The target is a DNA-binding transcriptional regulator of the ArsR family, from Actinomycetes: MGTVASLDGCADPAAHPEKVRLATENAPGAEELSRVSAIFKLLGDPTRTRLLYALLEAGELCVCDLAAATGTAEATVSQSLRMLRASAVVSGRREGRNVFYRLSDSHVRLLLDVTREHITHHAAAEPQPGAAR

The starting antibody Fv, numbered sequentially along each chain: VH: EVHLVESGGGLVQPGRSLRLSCAASGFTFSDYDMHWVRQAPGKGLEWVSDITPKSKYIGYADSVKGRFTVSRDNAKNSLYLQMNSLRGEDTAIYYCAKAQTDPERIEDPYMDVWGQGTTVTVSS VL: DIQMTQSPILLSASVGDRVTITCRASQSIVDSVNWYQQRTNGSPRLLIYAASKLHSGVPSRFSGSGSGTDFTLTINSLQPDDEADYYCQQEYHSKEVTFGAGTRLEIK

All structures and outcomes here are computed predictions, with no experimental check.

The first variant has asparagine in place of heavy-chain Asp50, glutamate in place of Lys56 and leucine in place of Pro109, plus threonine in place of light-chain Asp31. It ranks far worse than the start. No reliable pose emerges, but Asp50 and Lys56 in CDR-H2 originally form salt bridges with target Arg97 and Glu95, so neutralizing one and reversing the other is a likely cost.

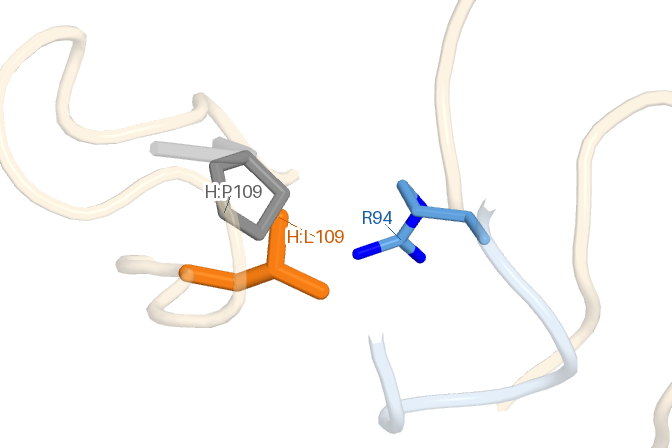
Leucine (new side chain, orange) in place of heavy-chain Pro109 (old, gray), beside target Arg94 (blue). The close-ups each come from a single predicted structure, whose polar contacts are dashed; some don't hold up in repeat predictions, and the text doesn't count them.

Glycine in place of heavy-chain Asp50 and methionine in place of Ile106, with valine in place of light-chain Ile29 and threonine in place of Ser32, greatly reduce predicted binding. The docking becomes uncertain. Besides removing the acid facing target Arg97, this alters Ile106 in CDR-H3, which normally nestles against target Arg85, Gly92, Arg93 and Val99.

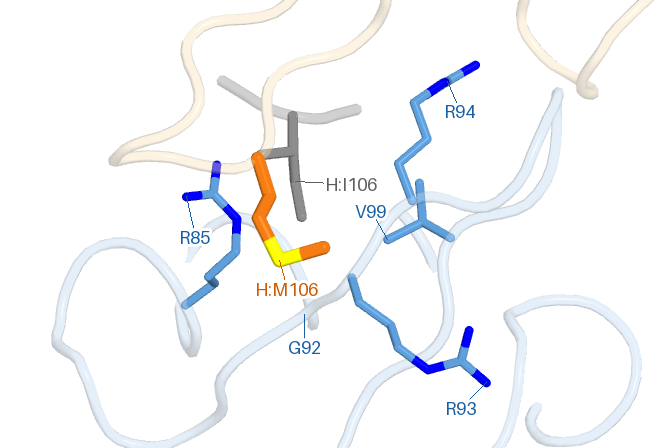
Methionine in place of heavy-chain Ile106, overlaid on the earlier pose, with target Arg85, Gly92 and Val99.

Next come glutamate in place of heavy-chain Arg105, leucine in place of Asp108, phenylalanine in place of Pro109 and proline in place of light-chain Glu96. Predicted binding is essentially unchanged. A positive charge leaves the vicinity of target Arg82 and Arg85, and Phe109 lies against target Arg94 and Arg97. Target Arg82 loses its bonds to heavy-chain Asp108 and light-chain Ser32 but pairs with light-chain Asp31, so gains and losses may cancel.

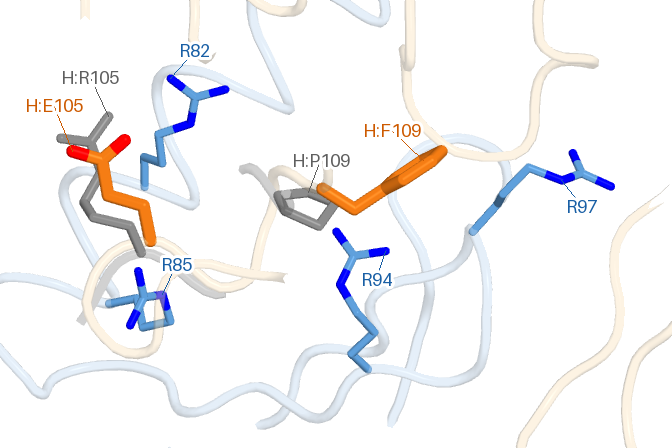
Phenylalanine in place of heavy-chain Pro109 and glutamate in place of Arg105, with target Arg82, Arg85, Arg94 and Arg97.

With tryptophan in place of heavy-chain Asp50, glutamate in place of Arg105, arginine in place of Asp108 and glutamate in place of light-chain Lys95, the design ranks far worse. There is no dependable pose to inspect, but the acids paired with target Arg97 and Arg82 are gone, and the new Arg108 could repel the latter.

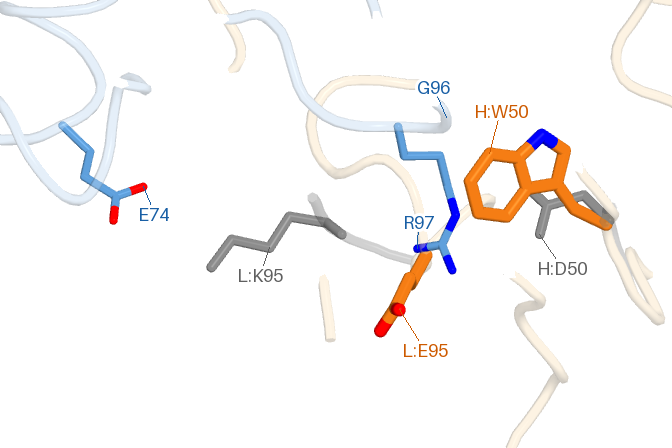
Glutamate in place of light-chain Lys95 and tryptophan in place of heavy-chain Asp50, overlaid on the earlier pose, with target Glu74, Gly96 and Arg97.

A heavy-chain variant with aspartate in place of Thr52, leucine in place of Ala99, isoleucine in place of Thr101 and phenylalanine in place of Glu107 is predicted to destabilize the complex severely. Its placement is unresolved. Losing Glu107 is my main suspicion, since phenylalanine can reproduce neither its salt bridge to target Arg85 nor its hydrogen bond to target Tyr101.

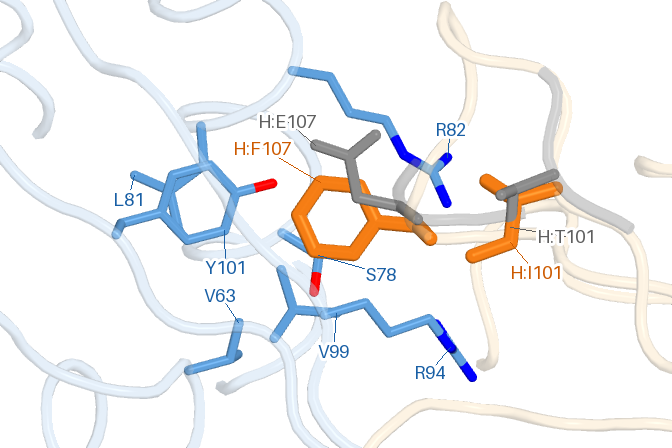
Phenylalanine in place of heavy-chain Glu107 and isoleucine in place of Thr101, with target Arg82, Arg94 and Tyr101.

Asparagine in place of heavy-chain Lys56 and aspartate in place of Ile106 accompany glutamine in place of light-chain Val30 and tyrosine in place of Glu91. Predicted binding is sharply reduced, and the start remains the running best. Without a trustworthy pose, I can only infer a cost from losing the bridge to target Glu95 and making two hydrophobic contacts, Ile106 and Val30, polar.

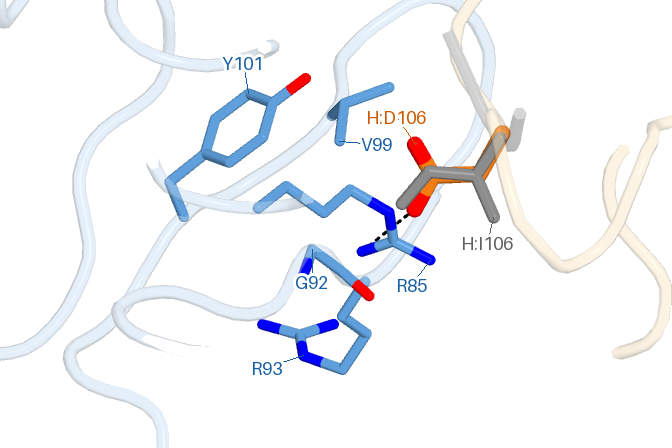
Aspartate in place of heavy-chain Ile106, with target Arg85, Gly92 and Val99.

Methionine in place of heavy-chain Pro109, together with phenylalanine in place of light-chain Tyr92, ranks better and becomes the running best. Where tyrosine only grazes the target helix at Glu74, Ala75 and Ser78, the less polar CDR-L3 ring settles against it. Met109 keeps proline's contact with target Arg94. Light-chain Asp31 takes over target Arg82 from heavy-chain Asp108, and light-chain Glu91 gains a salt bridge to target Arg94. Either mutation could be responsible.

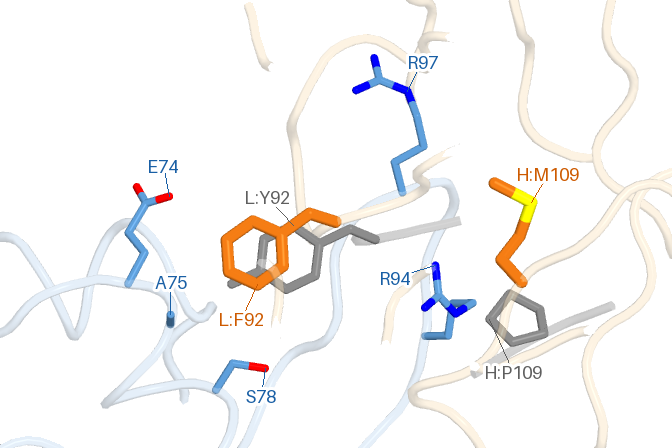
Phenylalanine in place of light-chain Tyr92 and methionine in place of heavy-chain Pro109, with target Glu74, Ala75, Ser78 and Arg94.

On that background, tyrosine in place of heavy-chain Asp108 leaves predicted binding about unchanged and is not kept. The aspartate by now only brushes target Arg94, while tyrosine hydrogen-bonds to target Arg82, apparently for little net benefit.

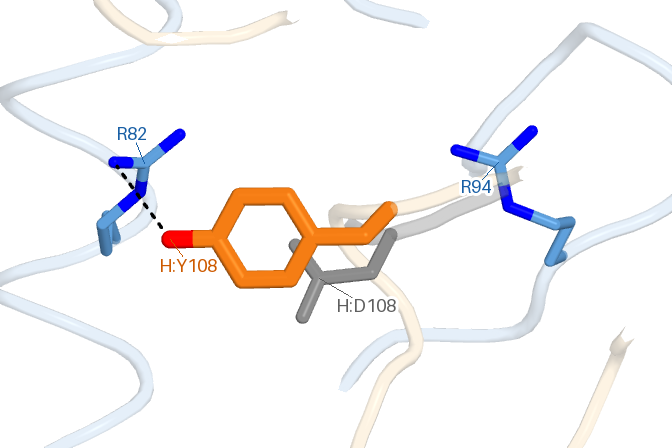
Tyrosine in place of heavy-chain Asp108, with target Arg82 and Arg94.

Histidine in place of light-chain Phe92 and methionine in place of His93 reduce predicted binding. Met93 still rests on target Val63 and Val99, but the smaller, more polar His92 hardly reaches the helix, and light-chain Ser94 loses a backbone hydrogen bond to target Arg97. A looser CDR-L3 may explain the drop.

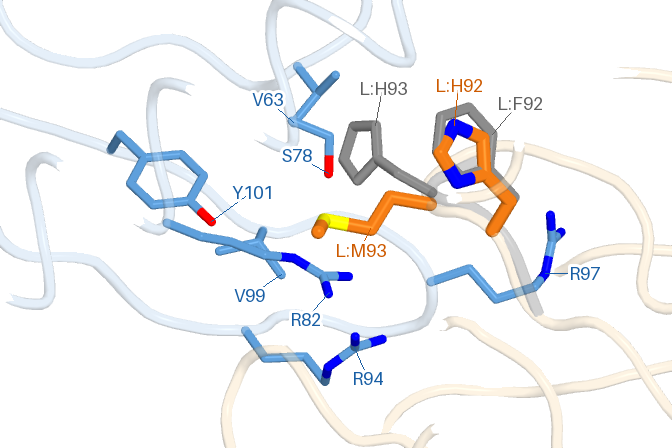
Methionine in place of light-chain His93 and histidine in place of Phe92, with target Val63, Ser78 and Val99.

Arginine in place of heavy-chain Thr101 ranks level with the running best and is not retained. Both side chains merely skim target Arg94, and added contact between heavy-chain Glu107 and target Arg85 makes no evident difference.

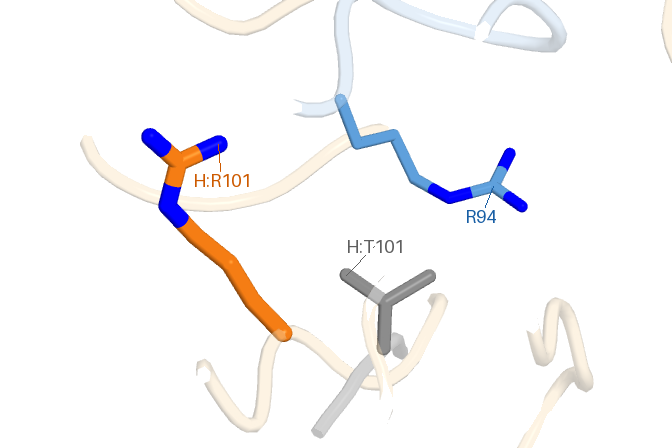
Arginine in place of heavy-chain Thr101, beside target Arg94.

Leucine in place of heavy-chain Ile106, glycine in place of both light-chain Val30 and Phe92, and phenylalanine in place of His93 are predicted to destabilize the complex greatly. No pose is convincing. The glycines strip away side chains covering the target helix from Glu74 to Gln79 and may loosen their loops, though the other mutations could contribute.

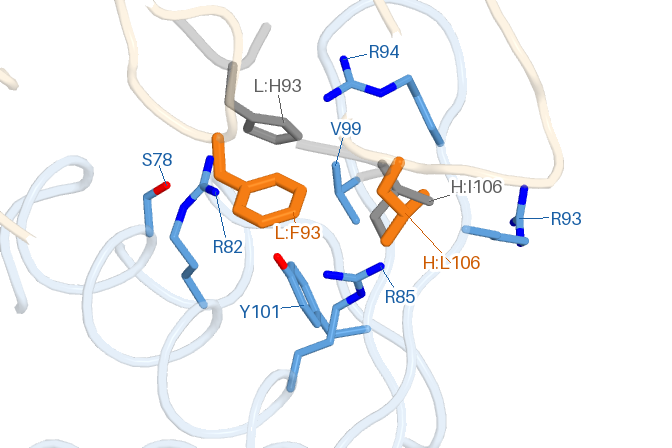
Leucine in place of heavy-chain Ile106 and phenylalanine in place of light-chain His93, with target Arg85, Arg94 and Val99.

Another variant carries asparagine in place of heavy-chain Glu104, with isoleucine in place of light-chain Ser28, glutamine in place of Asp31 and glutamate in place of Lys95. It ranks far worse and cannot be placed reliably. In the running best, Asp31 pairs with target Arg82 and Lys95 with target Glu74, so the mutations probably break both bridges and set acid against acid.

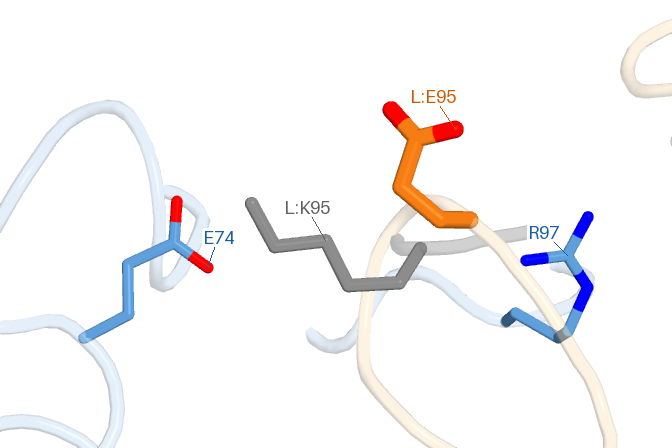
Glutamate in place of light-chain Lys95, with target Glu74 and Arg97.

Valine in place of heavy-chain Thr101 improves predicted binding and is carried forward. Exchanging a hydroxyl for a methyl turns a glancing contact with target Arg94 into real packing, plausibly along the arginine's aliphatic stem. Heavy-chain Glu107 also settles against target Arg85 and Tyr101. Here the gain traces to a single mutation.

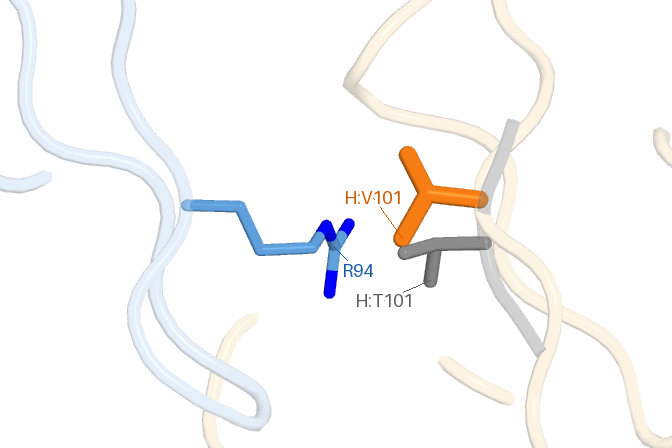
Valine in place of heavy-chain Thr101, beside target Arg94.

Proline in place of heavy-chain Ile106 and tyrosine in place of Asp108, with asparagine in place of light-chain Ser32 and valine in place of His93, are predicted to stabilize the complex, and all are kept. Pro106 preserves the backbone hydrogen bond to target Arg94 and may stiffen CDR-H3, while neighbouring Arg105 now lies against target Arg85 without the close approach of like charges. Asn32 maintains serine's hydrogen bond to target Arg82, and Tyr108 adds its own. Val93 gives up histidine's hydrogen bonds but still covers target Val63 and Val99. Credit cannot be apportioned, although Tyr108 alone was neutral earlier.

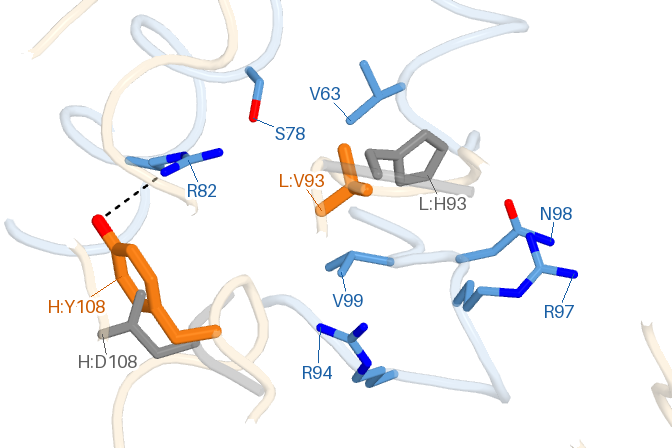
Valine in place of light-chain His93 and tyrosine in place of heavy-chain Asp108, with target Val63, Arg82 and Val99.

With tyrosine in place of light-chain Val30, predicted binding is reduced. The ring keeps this CDR-L1 position in contact with target Gln79 and Arg82 but loses Ala75, suggesting that compact valine fits the helix better.

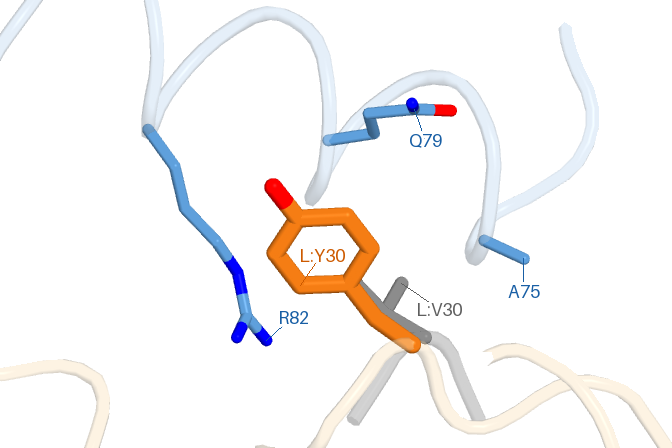
Tyrosine in place of light-chain Val30, with target Ala75, Gln79 and Arg82.

The overall best design ranks far better than the start and has a confidently predicted interface. It carries heavy-chain Val101, Pro106, Tyr108 and Met109, and light-chain Asn32, Phe92 and Val93: VH: EVHLVESGGGLVQPGRSLRLSCAASGFTFSDYDMHWVRQAPGKGLEWVSDITPKSKYIGYADSVKGRFTVSRDNAKNSLYLQMNSLRGEDTAIYYCAKAQVDPERPEYMYMDVWGQGTTVTVSS VL: DIQMTQSPILLSASVGDRVTITCRASQSIVDNVNWYQQRTNGSPRLLIYAASKLHSGVPSRFSGSGSGTDFTLTINSLQPDDEADYYCQQEFVSKEVTFGAGTRLEIK

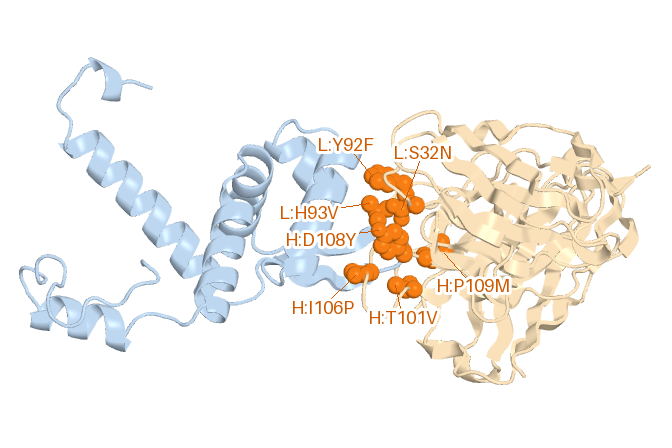
The whole final complex, with the target pale blue, the binder pale orange and side chains that differ from the start as orange spheres.

The predictions favor meeting this arginine-rich surface with both acids and nonpolar packing. Heavy-chain Asp50 and Glu107 pair with target Arg97 and Arg85, and light-chain Asp31 and Glu91 with target Arg82 and Arg94. Heavy-chain Lys56 and light-chain Lys95 answer the target's own acids, Glu95 and Glu74.

Around those charges, the favored heavy chain sets Val101 and Met109 against target Arg94 and a nonpolar residue 106 against the strand at target Gly92. The light chain supplies compact Val30 and aromatic Phe92 for the helix, a small hydrogen-bonding residue 32 for target Arg82, and a residue 93 that covers target Val63 and Val99. The things to avoid appear to be removing or reversing those paired charges, putting glycine or polar side chains at light-chain 30 and 92, and adding bulk at 30. Most of these cautions rest on combined mutations, so the firmest preferences are valine over threonine at heavy-chain 101 and valine over tyrosine at light-chain 30.